The target is a peptidase A2 domain-containing protein from Polyporaceae.

Target sequence: MERVSVPREHSANVRRKSTTPITVQPYRDPQLHSTLCALININGTDAYTLFDTGSTTDSITPEFAHISRAPKIVLEEQVVLQLGCSGSRSKINYGTRVPVKVGPISEQVYFDIVNLDRYDCVIGTPFMTQYGVVLDMHNRHIIVKGTVIPAFTIEEDKAVCKDRKTDNRSLGPFKASQ

Starting minibinder: MTEEELREEIRRLLERISEIQGYPINVEKELAELKTKEELEDAVGFFEQMLEHVIEKARNGGNYYKEEYEKLYN

Predicted structure:
Amino acid sequence: MERVSVPREHSANVRRKSTTPITVQPYRDPQLHSTLCALININGTDAYTLFDTGSTTDSITPEFAHISRAPKIVLEEQVVLQLGCSGSRSKINYGTRVPVKVGPISEQVYFDIVNLDRYDCVIGTPFMTQYGVVLDMHNRHIIVKGTVIPAFTIEEDKAVCKDRKTDNRSLGPFKASQ
Amino acid sequence: MTEEELREEIRRLLERISEIQGYPINVEKELAELKTKEELEDAVGFFEQMLEHVIEKARNGGNYYKEEYEKLYN
Repeated sequence: MERVSVPREHSANVRRKSTTPITVQPYRDPQLHSTLCALININGTDAYTLFDTGSTTDSITPEFAHISRAPKIVLEEQVVLQLGCSGSRSKINYGTRVPVKVGPISEQVYFDIVNLDRYDCVIGTPFMTQYGVVLDMHNRHIIVKGTVIPAFTIEEDKAVCKDRKTDNRSLGPFKASQ
Repeated sequence: MTEEELREEIRRLLERISEIQGYPINVEKELAELKTKEELEDAVGFFEQMLEHVIEKARNGGNYYKEEYEKLYN
């Protein structure tokens, strides 16, 4: 949970009210806050995928790798990579090389296996550079070699993210085990 | 660790993952796919990472792979 800067009223000390305007995050059209996501077929299973120019790796989660039966490659030298806005730094111990189908592309692609928040997959600079991906944030298009890929609209992405959250009350046994 | 100790560790990891994500994992199927001690050692590390991931997911959401697990094990 991100802390929001809020004005505060002191209760015990005599303070003058600030002459500086109360600062809150400016209102923005919710569409401006949405990331660009699509379903990408990875090893025969559709992956909820973020296209992230701030990621210097292409990655999938261990649970997605498991359910898609992706073969695991054990990496001899652990690499600490900066995941862009999708995650934090982590040591990377496993990878996979699997078929990816997206637009005109049907290729074997290497992915690091990393823990990601809410995404099955992050497509970063290696894939986007190698295969000529253009991201059109204004129209919410993902373009691969001239072909427009179906990307989630704002409403569709909200629905996917909502479906991927469970009400805290439904976390019964897990919550007790923490 | 012996092969038997590794198999028991994998069983423990998979049972814990199953409890947290809320769908039964077919532990015997997963173990049957691991043939060598090296494969067992690699699987321990992988399932340790998977366990960490599902713990983090459960704090923020839950299991959204029910249909995928059903297809995988049935």

All structures and outcomes here are computed predictions, and none has been confirmed by experiment.

The first step swaps the binder's asparagine 63, a loop residue that only grazes the target's Glu63 and Thr166, to phenylalanine. The variant is predicted to bind better than the starting design and becomes the reference, the design that new swaps are made on and compared with. The ring makes the same faint contacts, so these do not explain the gain. Elsewhere, the binder's Glu30 gains a hydrogen bond to the target's His66 while its Tyr73 loses one, and its Val54 and Lys57 settle against the target's Glu63 as its Tyr69 lets go.

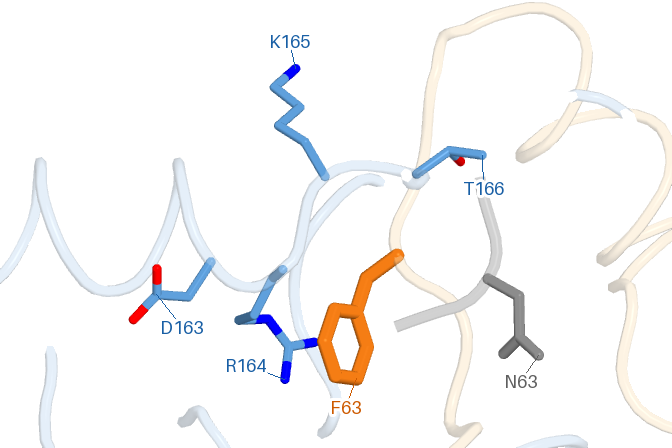
Asparagine 63 to phenylalanine near the target's Arg164, Lys165 and Thr166, with the old side chain in gray, the new one in orange and target residues in blue. Here and below, any dashes link polar atoms that lie close in one sampled model; the discussion ignores those that don't recur across predictions.

The next step changes phenylalanine 46 to leucine and tyrosine 69 to aspartate. Phe46, in the binder's third helix, lies among the target's Pro62, His66, Lys72, Tyr94 and Ile113, while Tyr69, in the fourth, touches the target's His66 and Ile67. The pair is predicted to bind worse. In a different pose, leucine stays in the pocket but loses Tyr94, and aspartate makes no steady contact. The loss of either aromatic ring could be responsible.

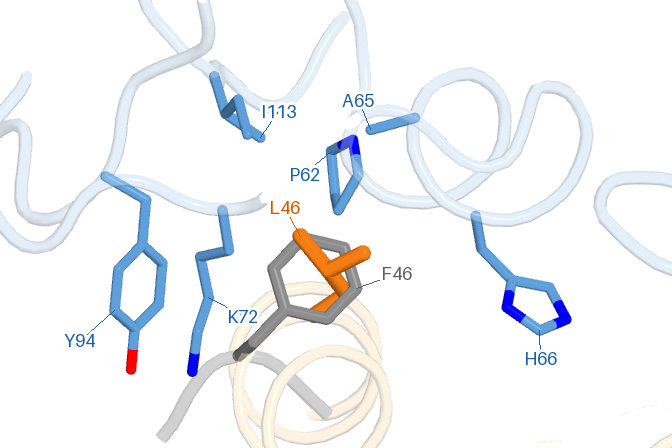
Phenylalanine 46 to leucine among the target's Pro62, His66, Lys72, Tyr94 and Ile113.

Glycine 61 to glutamate alters a binder loop where it brushes the target's Lys165. This is a poorer predicted binder. The glutamate packs against Lys165 and hydrogen-bonds to the target's Asn168, but the pose shifts and the binder's Phe46 loses the target's His66. Glycine may allow a loop shape that a larger residue disturbs.

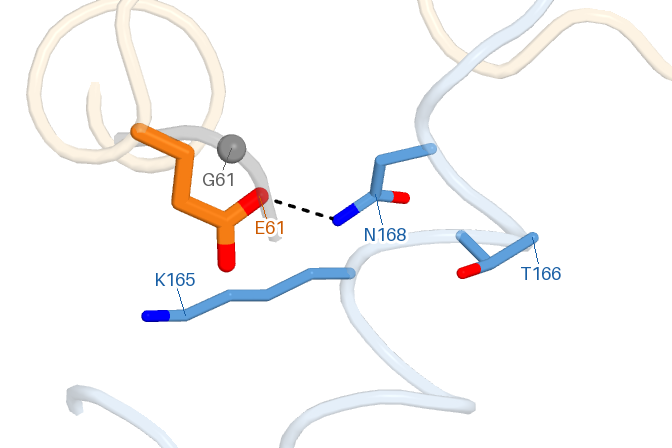
Glycine 61 to glutamate beside the target's Lys165, Thr166 and Asn168.

Four swaps then come together: isoleucine 25 to valine, glutamate 30 to asparagine, asparagine 60 to proline and phenylalanine 63 to tyrosine. Of the old residues, only Glu30 in the second helix is well engaged, with a hydrogen bond to the target's His66 and a salt bridge to its Arg69. The result is expected to be a much weaker binder. Asn30 keeps the hydrogen bond and, like Val25 and Tyr63, finds new partners, but a neutral amide cannot form the salt bridge. That loss may matter, as may a proline in the third helix.

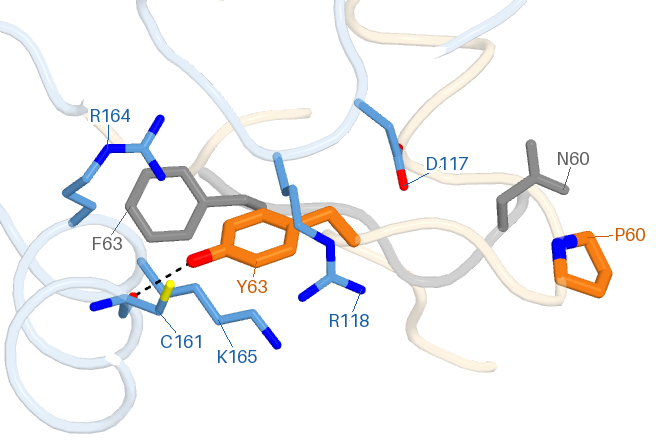
Phenylalanine 63 to tyrosine and asparagine 60 to proline, with the target's Arg118, Arg164 and Lys165.

Phenylalanine 46 to alanine is tried alone, at the pocket lined by the target's Pro62, His66, Lys72, Tyr94 and Ile113. The design is predicted to bind far worse, and no reliable placement on the target emerges. A methyl group cannot fill the space of a ring, which suggests that Phe46 anchors the interface.

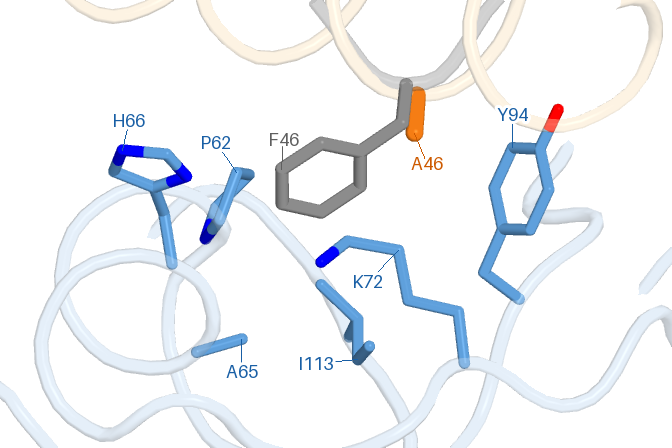
Phenylalanine 46 to alanine, with the target's Pro62, His66, Tyr94 and Ile113.

The following step pairs aspartate 42 to serine with lysine 66 to arginine. Asp42, in the third helix, rests on the target's Val74 and has a backbone hydrogen bond to its Tyr94; Lys66, in the fourth, has no lasting contact. The variant is expected to be a stronger binder, and both swaps enter the reference. Serine keeps only the backbone bond, and arginine stays unengaged. Removing a charge from beside a nonpolar valine might help, but the contacts offer no clear reason.

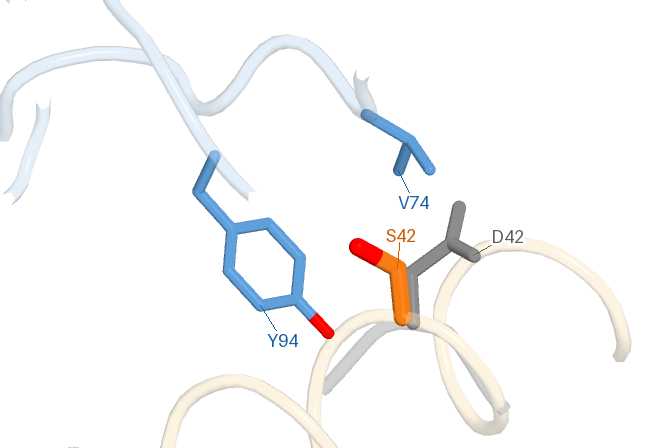
Aspartate 42 to serine next to the target's Val74 and Tyr94.

Next come isoleucine 20 to glutamate, glutamate 30 to arginine, alanine 58 to glycine and tyrosine 64 to valine. In the reference, Ile20 and Ala58 lie against the target's Phe174, Glu30 holds its His66 and Arg69, and Tyr64 bonds to and leans on its Arg164. This is a far poorer predicted binder, with no dependable pose. Placing a positive charge opposite Arg69 is a plausible cause, though the other swaps could also disturb packing or loosen a helix.

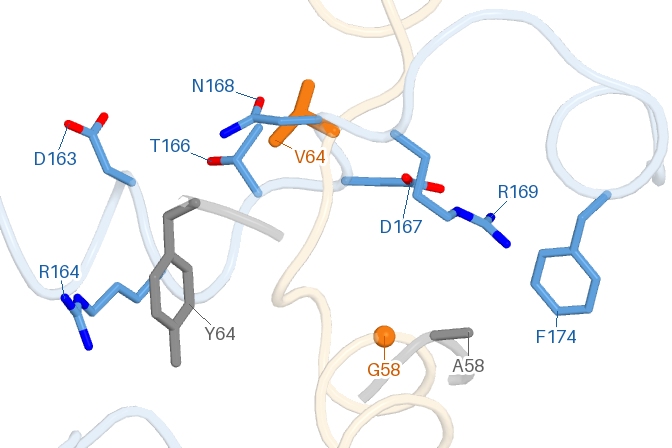
Tyrosine 64 to valine and alanine 58 to glycine, laid onto the reference pose near the target's Arg164 and Phe174.

Another step combines glutamate 33 to phenylalanine, phenylalanine 46 to tyrosine, alanine 58 to proline and tyrosine 64 to arginine. Glu33, in the second helix, forms a salt bridge with the target's Arg69; the others touch the target's pocket, Phe174 and Arg164, respectively. The combination is predicted to bind much worse. The salt bridge disappears, Pro58 loses contact, and Arg64 lies against the like-charged Arg164. Tyr46 bonds to the backbone of the target's Pro62 but leaves its His66. No single swap can be blamed.

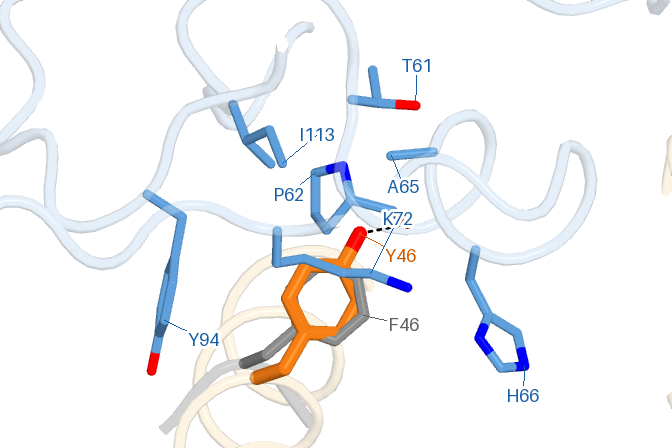
Phenylalanine 46 to tyrosine amid the target's Pro62, His66, Lys72, Tyr94 and Ile113.

The step after that makes glutamine 21 to alanine, serine 42 to histidine, tyrosine 64 to phenylalanine and glutamate 67 to arginine. Gln21, in the first helix, hydrogen-bonds to the target's Glu63, Ser42 to its Tyr94 and Tyr64 to its Arg164, while Glu67 has no steady partner. The design is a better predicted binder, and all four swaps are carried forward. His42 packs on the target's Val74, and Arg67 forms a salt bridge with its Asp163. Ala21 and Phe64 give up their bonds, but in the shifted pose the binder's Tyr23 engages the target's Glu63. The new charge pair and packing may both contribute, though neither is tested alone.

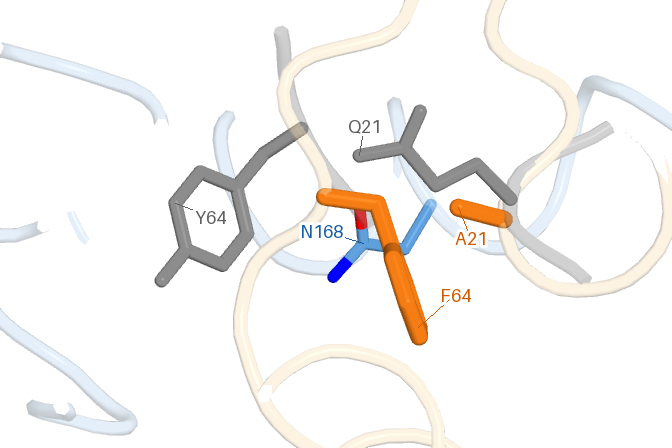
Tyrosine 64 to phenylalanine and glutamine 21 to alanine, with the target's Asn168.

Glutamate 30 to alanine singles out the binder residue that bonds to the target's His66 and Arg69. The variant is expected to be a far weaker binder. Alanine holds neither partner, and the pose shifts. The carboxylate therefore appears important, consistent with the poor predictions for the designs carrying asparagine or arginine here.

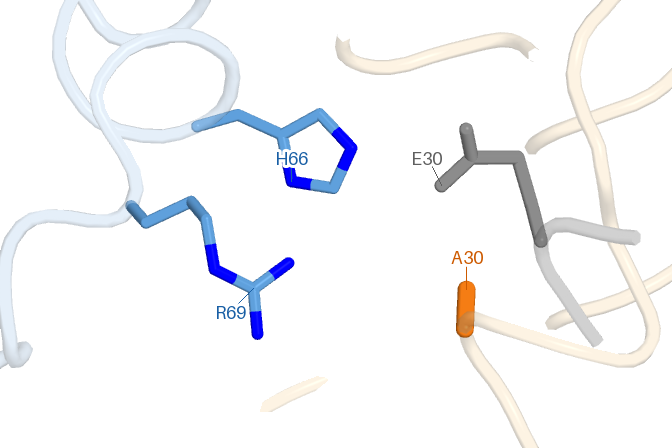
Glutamate 30 to alanine opposite the target's His66 and Arg69.

A further step brings tyrosine 23 to tryptophan, glutamine 49 to asparagine, phenylalanine 63 to tyrosine and glutamate 68 to aspartate. Tyr23, in a loop, bonds to the target's Glu63, and Gln49, in the third helix, to its Ile113 and Asn115. Phe63 touches the target's Asp117 and Arg164, and Glu68 its Ile67. Despite their conservative chemistry, the swaps yield a much poorer predicted binder. Trp23 loses the hydrogen bond, Asn49 moves to the target's Asn93 and Tyr94, Tyr63 moves to its Lys165, and Asp68 loses contact. The shorter side chains may lack the necessary reach, although the shifted pose obscures individual effects.

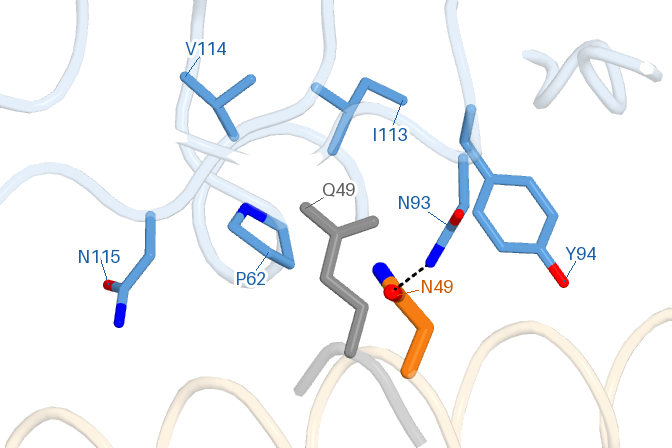
Glutamine 49 to asparagine near the target's Asn93, Tyr94, Ile113 and Asn115.

Tyrosine 65 to proline changes a binder loop residue that hydrogen-bonds to the target's Thr61 and Asp120 and packs against its Glu63, Phe64 and Ile67. The design is predicted to bind worse. Proline touches only the target's Arg164, and the pose moves. Tyrosine probably suits this mixed surface by offering both a broad ring and a hydroxyl, and proline may also constrain the loop.

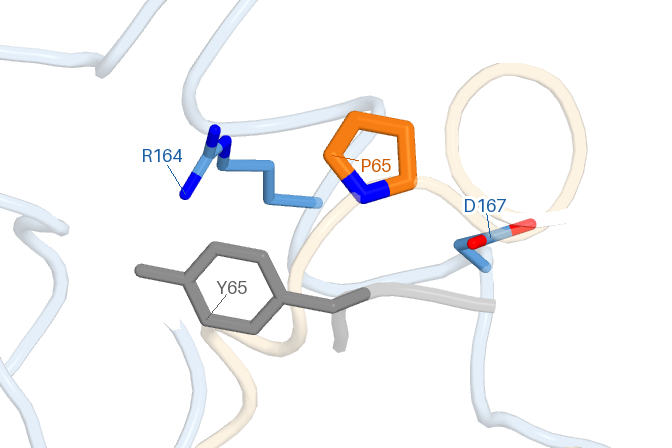
Tyrosine 65 to proline beside the target's Arg164 and Asp167.

The next set is glutamate 33 to methionine, histidine 42 to aspartate, glutamine 49 to tyrosine and histidine 53 to asparagine. Glu33 pairs with the target's Arg69, His42 touches its Val74 and Tyr94, and Gln49 bonds to its Ile113 and Asn115. His53, in the third helix, spans the target's Thr61 to Glu63, Asn115 and Leu116. The variant is predicted to bind about as well, and the reference stays. Met33 packs on Arg69, Asp42 disengages, Tyr49 lies against Tyr94 and Ile113, and Asn53 bonds to Asn115. Gains and losses may cancel in the shifted pose.

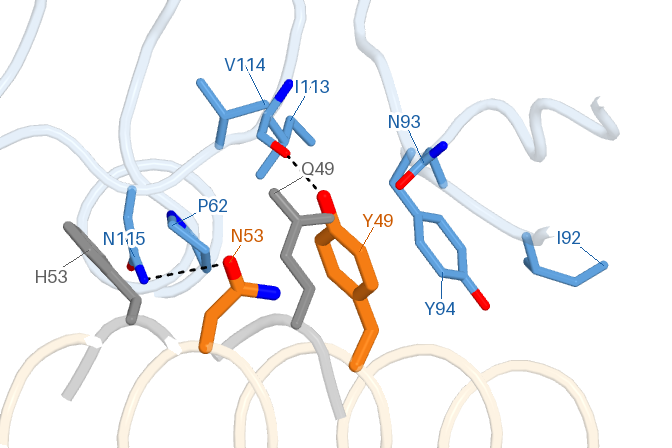
Histidine 53 to asparagine and glutamine 49 to tyrosine, with the target's Pro62, Tyr94, Ile113 and Asn115.

Phenylalanine 64 to histidine concerns a binder loop residue that just skims the target's Asn168. Predicted binding is essentially unchanged, and the swap is not kept. Histidine hydrogen-bonds to the target's Asp120 and Arg164, but the binder's Phe63 and Tyr65 lose contacts, perhaps offsetting the new bonds.

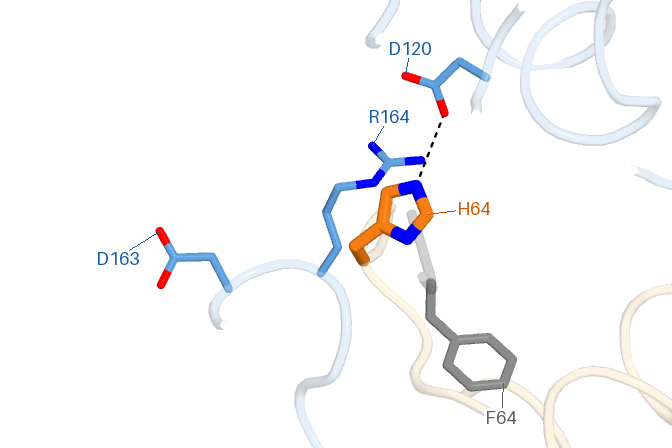
Phenylalanine 64 to histidine near the target's Asp120, Asp163 and Arg164.

Phenylalanine 64 to serine is then joined by arginine 66 to valine. Both old residues touch the target only lightly, Phe64 at Asn168 and Arg66 at Asp167, Arg169 and Leu171. The pair is expected to be a much weaker binder. Serine grazes the target's Arg164 and valine has no steady contact, which hardly explains so large a drop. The effect may be indirect, since the pose shifts and the binder's Phe46 and His53 lose the target's His66 and Glu63, respectively.

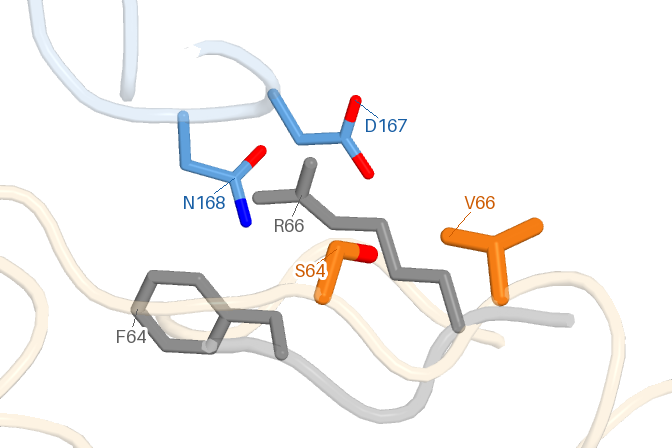
Phenylalanine 64 to serine and arginine 66 to valine, with the target's Asp167 and Asn168.

Another step makes glutamate 52 to serine, tyrosine 65 to asparagine, tyrosine 69 to leucine and leucine 72 to tyrosine. Glu52 merely brushes the target's Asn115, whereas Tyr65, Tyr69 and Leu72 all pack on its Ile67 and nearby residues. The design is predicted to bind far worse. Asn65 keeps only a bond to the target's Asp120, Leu69 keeps only Ile67, and Tyr72 bonds to the target's Arg69 but leaves Ile67. Thinner coverage of this patch is a likely cause, though the swaps cannot be separated.

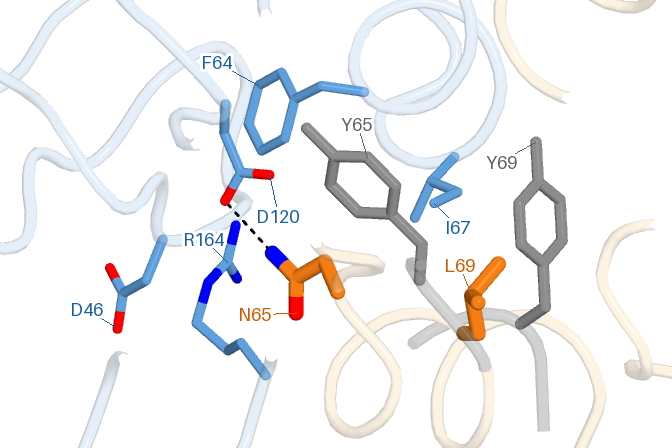
Tyrosine 65 to asparagine and tyrosine 69 to leucine, with the target's Phe64, Ile67 and Asp120.

The best design overall is the reference established in the ninth step. It differs from the start by Ala21, His42, Phe63, Phe64, Arg66 and Arg67, has a confidently modelled interface, and is predicted to bind far better than the starting design.

Final sequence: MTEEELREEIRRLLERISEIAGYPINVEKELAELKTKEELEHAVGFFEQMLEHVIEKARNGGFFYRREYEKLYN

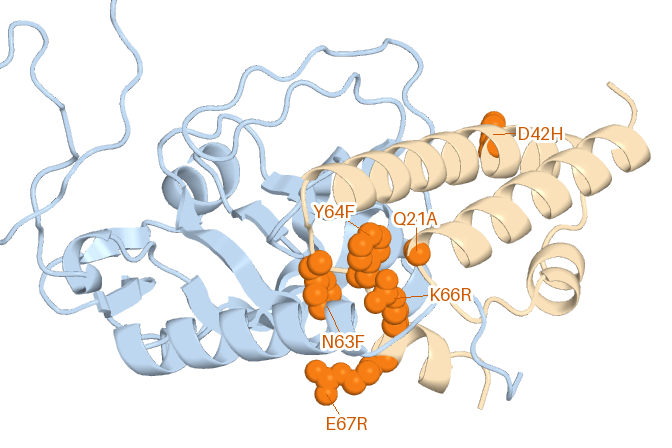
The final complex, with the target in pale blue, the binder in pale orange and the side chains that differ from the start as orange spheres.

The predictions favor a binder that grips the target's helical stretch from Pro62 to Ile67 and the residues around it. Single swaps give the clearest evidence for three binder positions: phenylalanine at 46 to fill the pocket by the target's Tyr94 and Ile113, glutamate at 30 to meet its His66 and Arg69, and tyrosine at 65 to cover its Ile67 and bond to its Asp120. They also favor phenylalanine over asparagine at binder position 63 and glycine over glutamate at 61.

Combined swaps suggest, less firmly, a tyrosine at binder position 69 against the target's His66 and Ile67, and an arginine at 67 facing its Asp163. Binder positions 33, 42, 49 and 53 can change together at little predicted cost, and 64 accepts histidine as well as phenylalanine. The predictions argue against shrinking the aromatic anchors, removing the acid at 30 or putting proline at 65, and against trusting a new hydrogen bond that comes at the expense of established contacts.